The target is a post-transcriptional regulator from Vagococcus.

Target sequence: MREEFNWREKLKLNRKVKQKCKSFHENGYKTVKETDLWGYLLDYRWPRLESLTINEKIKDISVVTFNEFFDYQRIKAQTKAPNLFDWENMEDLL

Starting minibinder: SLRRAQREADRAIRRARRLIRRLERLLRRRGPSRRIEEMIDTLKFLIRYAEIVRDPPPPLEDAIRLLNQSYDAVEAALRQ

All structures and effects on binding here are computed predictions, not measurements.

The first candidate, Leu26Phe, is predicted neither to help nor to hurt binding. In the binder's first helix, Leu26 only grazes target Leu93, and the larger phenylalanine finds no steady partner. The starting sequence remains the working design.

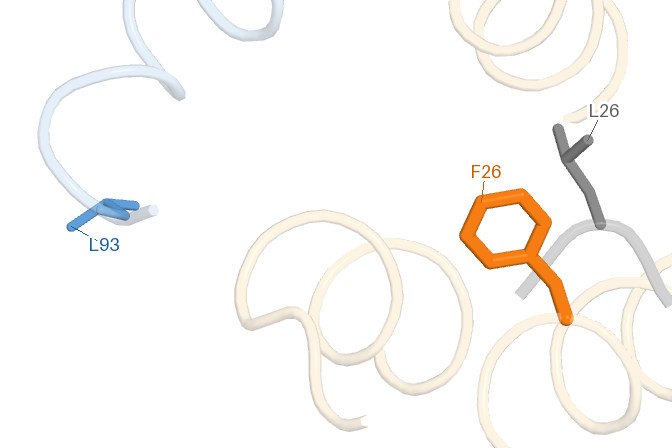
Leu26Phe beside target Leu93, with the old side chain gray, the new one orange and target residues blue. The close-ups each come from a single predicted structure, whose polar contacts are dashed; only those that persist from model to model count as bonds in the text.

Against the working design, Arg48Phe with Leu66Met and Gln80Tyr is predicted to make a poorer binder. Arg48, in the second helix, forms a salt bridge with target Asp36 and a hydrogen bond to the backbone of target Thr31; phenylalanine's ring can do neither. Third-helix Leu66 rests on target Ala77 and Gln78, while the terminal Gln80 hardly engages. The candidate has no reliable pose, so the cause is uncertain.

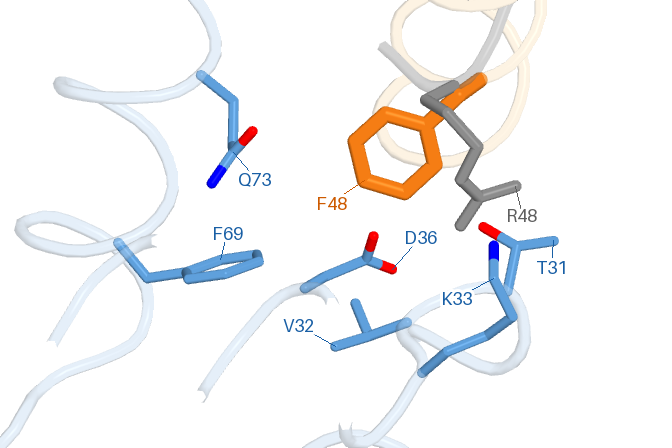
Arg48Phe with target Thr31, Lys33, Asp36 and their neighbors.

Val53Ser is predicted to enhance affinity greatly. Valine, at the end of the second helix, lies against target Phe70, which serine only brushes. Yet Asp55 in the following binder loop now meets target Tyr29 and hydrogen-bonds to the backbone of target Lys30 and Thr31. Removing a branched side chain may let the loop settle differently. This becomes the working design.

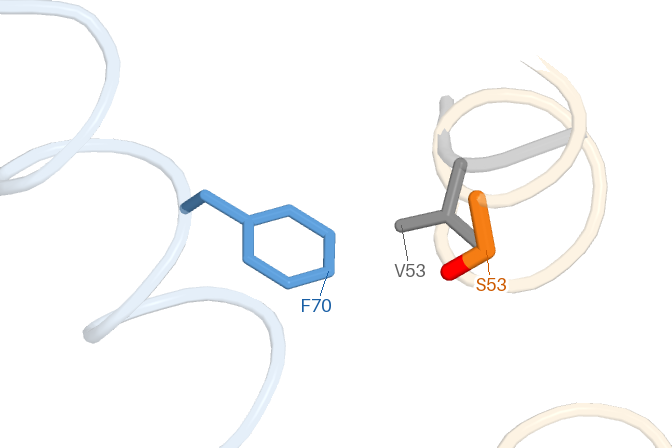
Val53Ser beside target Phe70.

The predicted consequence of Arg48Glu, Leu66Thr and Ser70Trp is greatly weakened binding. Glutamate would put a negative charge where arginine pairs with target Asp36. In the third helix, threonine offers less nonpolar surface than leucine, and tryptophan adds bulk where serine skims target Ala81 and Leu84. Without a trustworthy pose, these explanations remain conjecture.

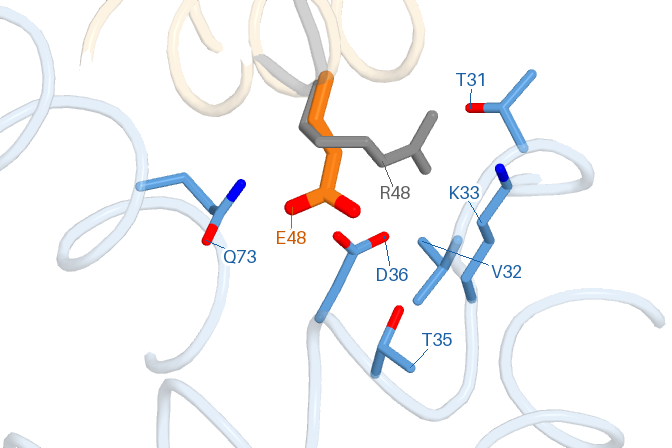
Arg48Glu laid onto the earlier design's pose, near target Thr31, Lys33 and Asp36.

As a variant of the working design, Leu46Ala with Pro59Lys is expected to bind more weakly. Shortening second-helix Leu46 nearly removes its contact with target Ala77, and binder Phe45 loses its hold on target Gln73 and Ala77. Lys59, early in the third helix, gains contact with target Phe70, but that may not repay the thinner central packing.

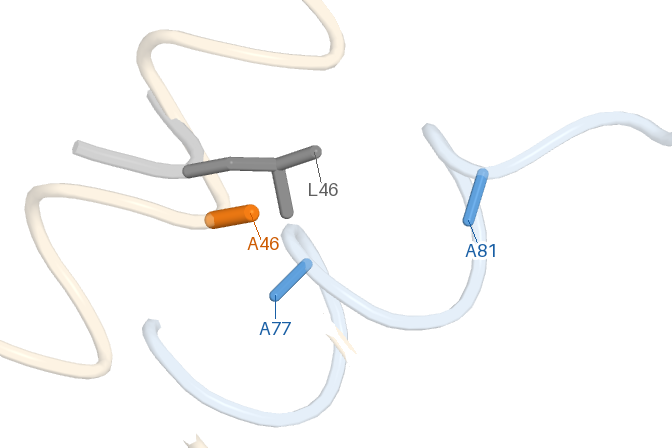
Leu46Ala with target Ala77 and Ala81.

Arg35Leu with Asp62Leu weakens predicted binding. Early in the second helix, Arg35 hydrogen-bonds to the backbone of target Asn83; third-helix Asp62 bonds to target Gln78. The leucines instead lean on target Trp87 and Met90, and on target Arg74, respectively. Trading both polar links for nonpolar contact seems unprofitable, though the swaps cannot be judged separately.

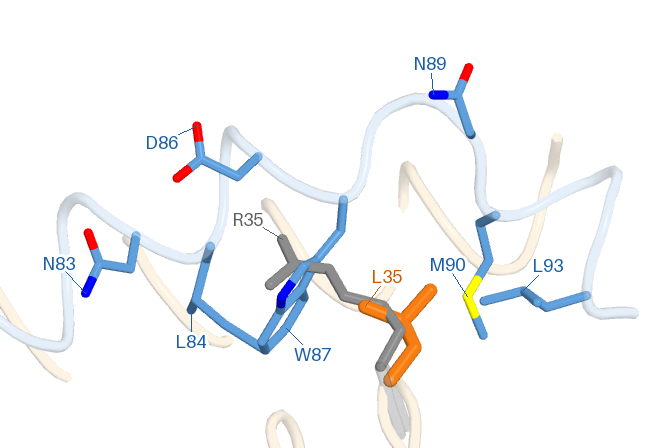
Arg35Leu among target Asn83, Trp87, Met90 and Leu93.

When evaluated together, Glu38Lys and Ile52Trp severely hurt predicted binding. Both lie in the second helix, where Lys38 makes a new contact with target Trp87. Ile52 nestles among target Val32, Phe66, Phe69, Phe70 and Gln73. Tryptophan gains a hydrogen bond to target Asp36 but loses Phe66, suggesting that its broad ring fits this largely aromatic pocket less well.

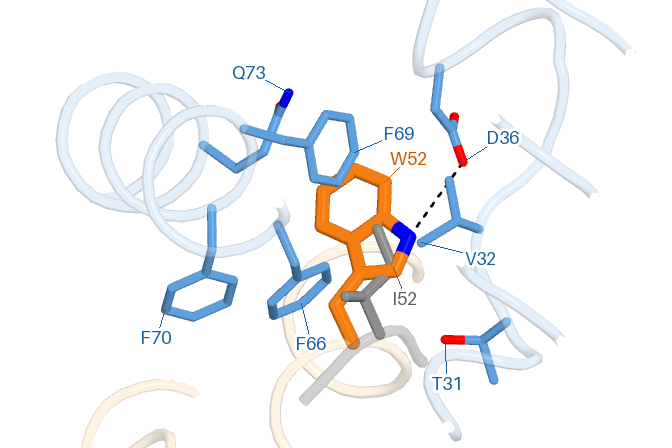
Ile52Trp with target Val32, Asp36, Phe66, Phe69 and Phe70.

Against the working design, Asp41Tyr, Arg48Thr and Leu66Ile are predicted to leave a much poorer binder. Second-helix Asp41 has only marginal contact with target Lys80. Threonine cannot supply Arg48's salt bridge, and isoleucine reshapes the side chain lying against target Ala77, Gln78 and Ala81. Again no dependable pose emerges, so the new contacts are unknown.

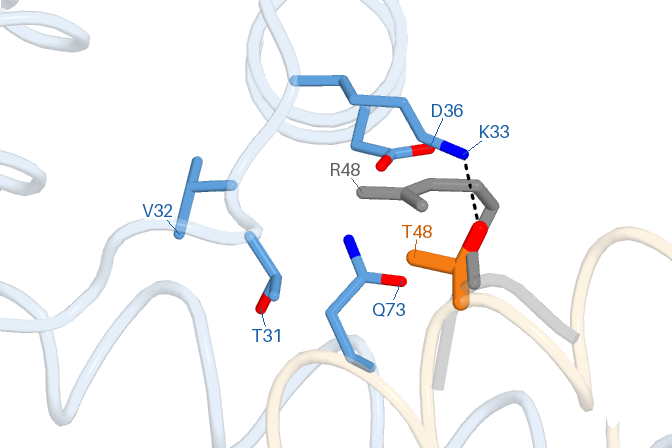
Arg48Thr with target Thr31, Lys33, Asp36 and Gln73.

The combination of Glu38Ile, Tyr49Trp and Glu51Lys, all in the second helix, is predicted to lower affinity sharply. Ile38 reaches target Met90 and Leu94, Trp49 retains tyrosine's partners (target Phe70, Gln73, Arg74 and Ala77), and Lys51 keeps the backbone hydrogen bond to target Thr31. However, binder Ile52 loses target Val32 and Phe66, so the swaps may unseat a neighbor while preserving their own contacts.

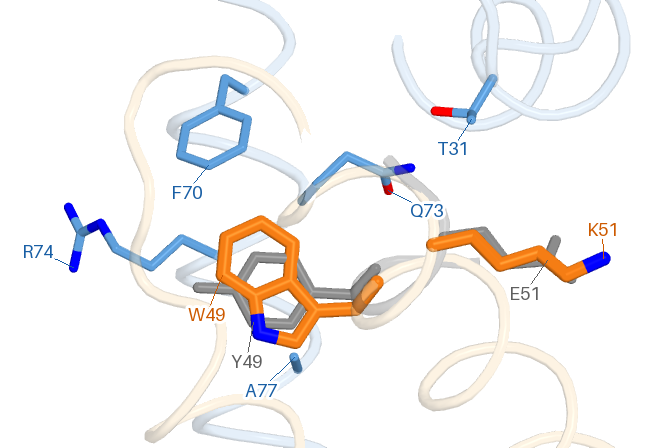
Tyr49Trp and Glu51Lys with target Thr31, Phe70, Gln73, Arg74 and Ala77.

The computed consequence of Glu38Pro, Asp55Asn and Pro57Met is weakened binding. Asn55 lacks aspartate's hydrogen bonds to target Lys30 and Thr31, and Met57 gives up proline's faint contact with target Tyr29. Pro38 scarcely touches target Trp87 and may strain the second helix, since proline cannot donate a backbone hydrogen bond.

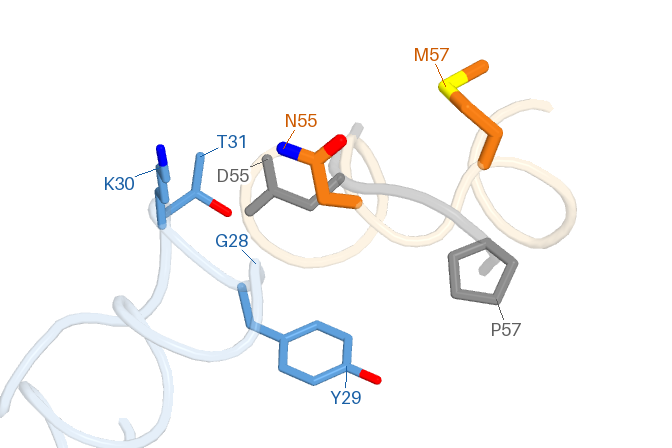
Asp55Asn and Pro57Met beside target Gly28, Tyr29, Lys30 and Thr31.

A candidate carrying Arg35His, Phe45Val and Arg48Thr is expected to bind far more weakly than the working design. His35 touches target Leu93 and Leu94 but loses the bond to target Asn83. Val45 no longer reaches target Gln73, and Thr48 keeps just a hydrogen bond to target Asp36 in place of the salt bridge, losing target Thr31. Shortening all three side chains plausibly loosens the second helix's grip.

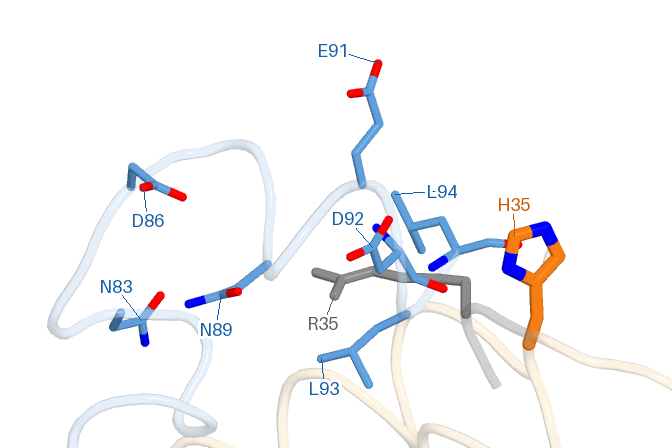
Arg35His with target Asn83, Leu93, Leu94 and nearby residues.

Arg35Met, Tyr49His and Asp55Glu together leave predicted binding about unchanged. Met35 lies against target Trp87 and Met90, while His49 keeps tyrosine's partners and adds a hydrogen bond to target Gln73. Glu55 retains target Tyr29 but not the loop's hydrogen bonds. Gains may offset losses, or those bonds may be dispensable. The swaps are not carried forward.

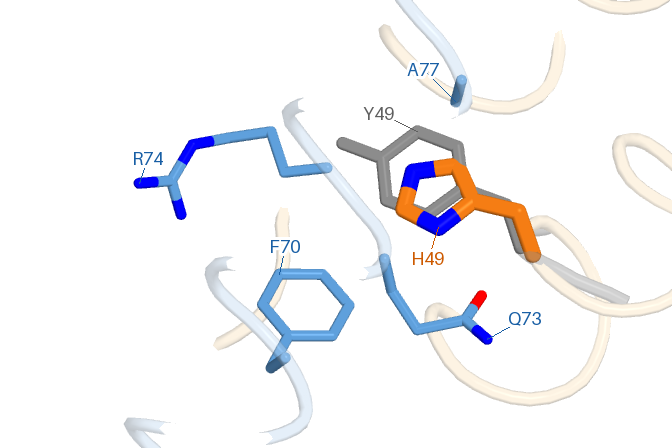
Tyr49His with target Phe70, Gln73, Arg74 and Ala77.

Evaluated as a pair, Met39Ile and Ser53Val badly hurt predicted binding. Second-helix Ile39 gains packing against target Leu84 and Leu93. The restored Val53, however, has no steady target contact, and binder Asp55 loses its links to target Tyr29, Lys30 and Thr31. This mirrors Val53Ser and points to valine, although Ile39 may contribute.

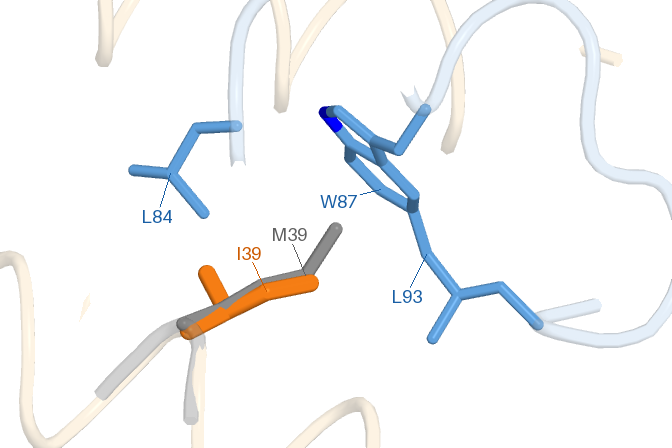
Met39Ile with target Leu84, Trp87 and Leu93.

Against the working design, Glu51Asp is predicted to make a poorer binder. The hydrogen bond to target Thr31 uses the binder's backbone and survives, while the distant bond between binder Asp62 and target Gln78 disappears. The contacts offer no clear explanation, though aspartate is generally less comfortable in a helix than glutamate.

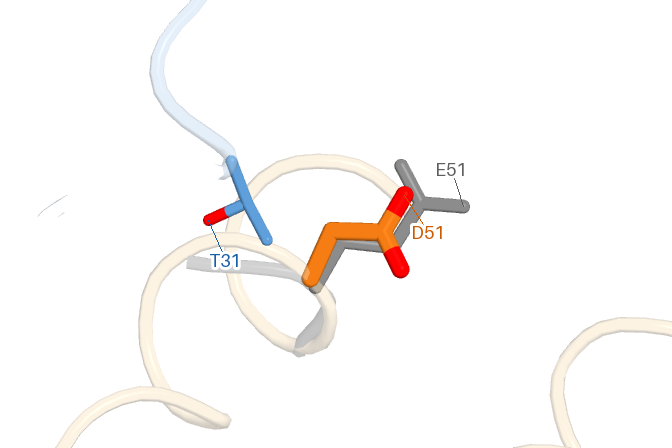
Glu51Asp beside target Thr31.

Arg30Ser with Tyr49Phe is predicted to lower affinity. Neither residue at position 30, in the first helix, holds the target steadily in these models, and Phe49 keeps all of tyrosine's partners. Binder Ile52 loses target Gln73 and binder Asp62 loses target Gln78, but neither change can be traced to one swap.

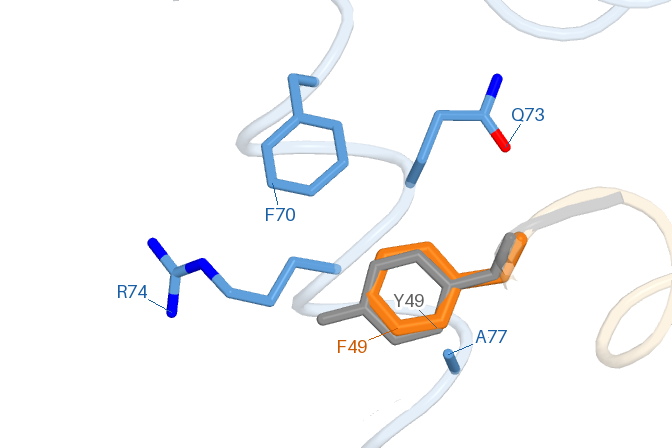
Tyr49Phe, from the candidate with Arg30Ser, among target Phe70, Gln73, Arg74 and Ala77.

The predicted consequence of Tyr49Phe, Asp55Ser and Ala76Leu is roughly preserved binding. Phe49 again keeps the same partners, Ser55 touches target Tyr29 without aspartate's hydrogen bonds, and third-helix Leu76 makes no steady contact. Neither the tyrosine hydroxyl nor Asp55's bonds appear essential, which also cautions against crediting those bonds alone for the effect of Val53Ser. The working design stays as it is.

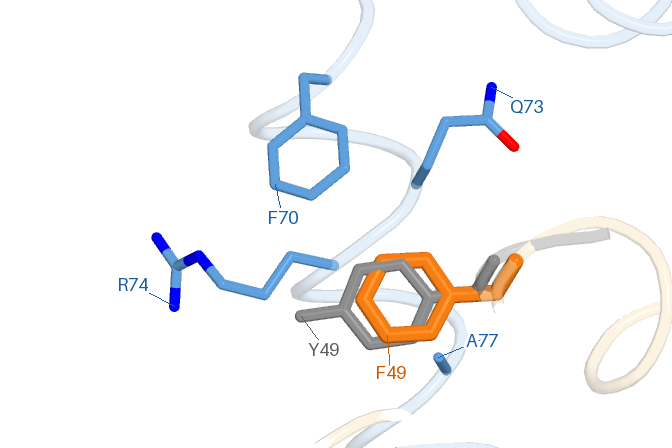
Tyr49Phe, from the candidate with Asp55Ser and Ala76Leu, among target Phe70, Gln73, Arg74 and Ala77.

As a variant of the working design, Ala5Leu with Pro59Ala and Asp62Glu is expected to bind more strongly. First-helix Leu5 has no steady target partner. Ala59 settles against target Phe70, which proline only skimmed, and the longer Glu62 keeps the hydrogen bond to target Gln78 while also packing against it. The third helix may be better seated, even as binder Asp55 sheds some contacts. All three swaps are carried forward.

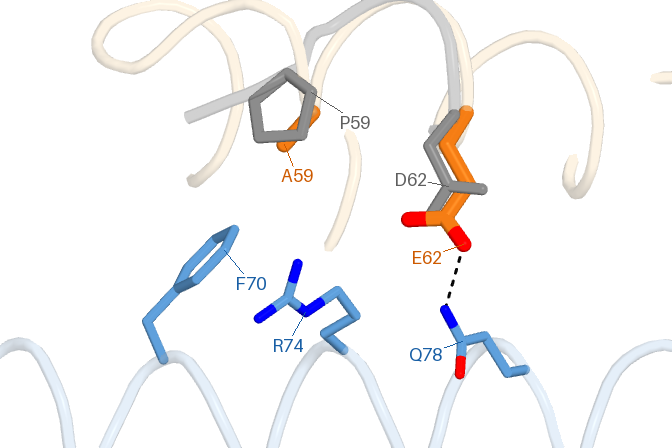
Asp62Glu and Pro59Ala with target Phe70, Arg74 and Gln78.

Pro56Met with Glu61Ala strengthens predicted binding. In the binder's loop, Pro56 has no steady partner, whereas flexible, nonpolar methionine reaches target Tyr29, Phe66 and Phe70. Third-helix position 61 has no steady contact before or after, and binder Arg30 gains a hydrogen bond to the backbone of target Leu94. Methionine's aromatic packing is the likeliest source of the gain, though it is not tested alone. Both swaps are kept.

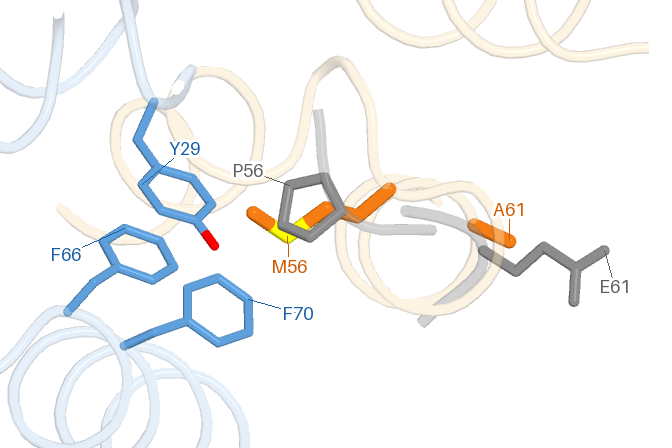
Pro56Met and Glu61Ala with target Tyr29, Phe66 and Phe70.

This last candidate is the best overall, combining Ala5Leu, Val53Ser, Pro56Met, Pro59Ala, Glu61Ala and Asp62Glu. Its interface is modelled with confidence, and it is predicted to bind far better than the starting design.

Final sequence: SLRRLQREADRAIRRARRLIRRLERLLRRRGPSRRIEEMIDTLKFLIRYAEISRDMPPALAEAIRLLNQSYDAVEAALRQ

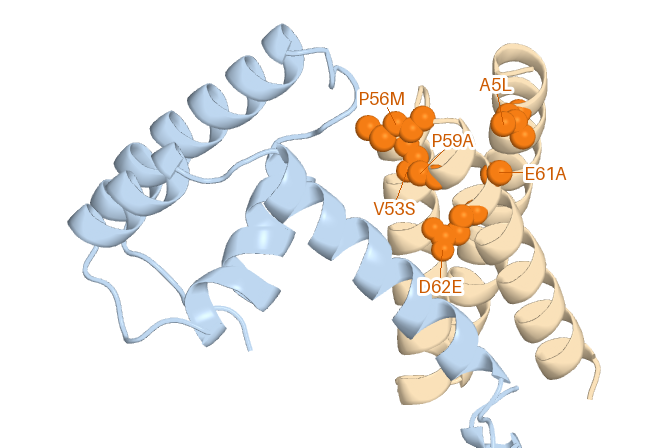
The final complex, with the target pale blue, the binder pale orange and side chains that differ from the start as orange spheres.

The predictions favor a binder whose second helix carries the interface. That means an aromatic Phe45 and a full-sized nonpolar Leu46 around target Ala77, a ring at position 49 along target Phe70, Gln73 and Arg74, and a compact Ile52 in the pocket lined by target Phe66, Phe69 and Phe70. Arg48 supplies reach and positive charge toward target Asp36, and every candidate replacing it fares worse, though always alongside other swaps.

Around that core, the predictions favor serine over valine at binder position 53, the clearest single gain, and glutamate over aspartate at 51. They also support, as parts of combinations, Met56 against the target's aromatic cluster, a small Ala59 beside target Phe70, and Glu62 bonded to target Gln78. Positions 26 and 55 seem more tolerant. The changes to avoid, judged mostly from combined swaps, are tryptophan at 49 or 52, proline within the second helix, shorter side chains at 45, 46 or 48, and leucines in place of the polar pair at 35 and 62.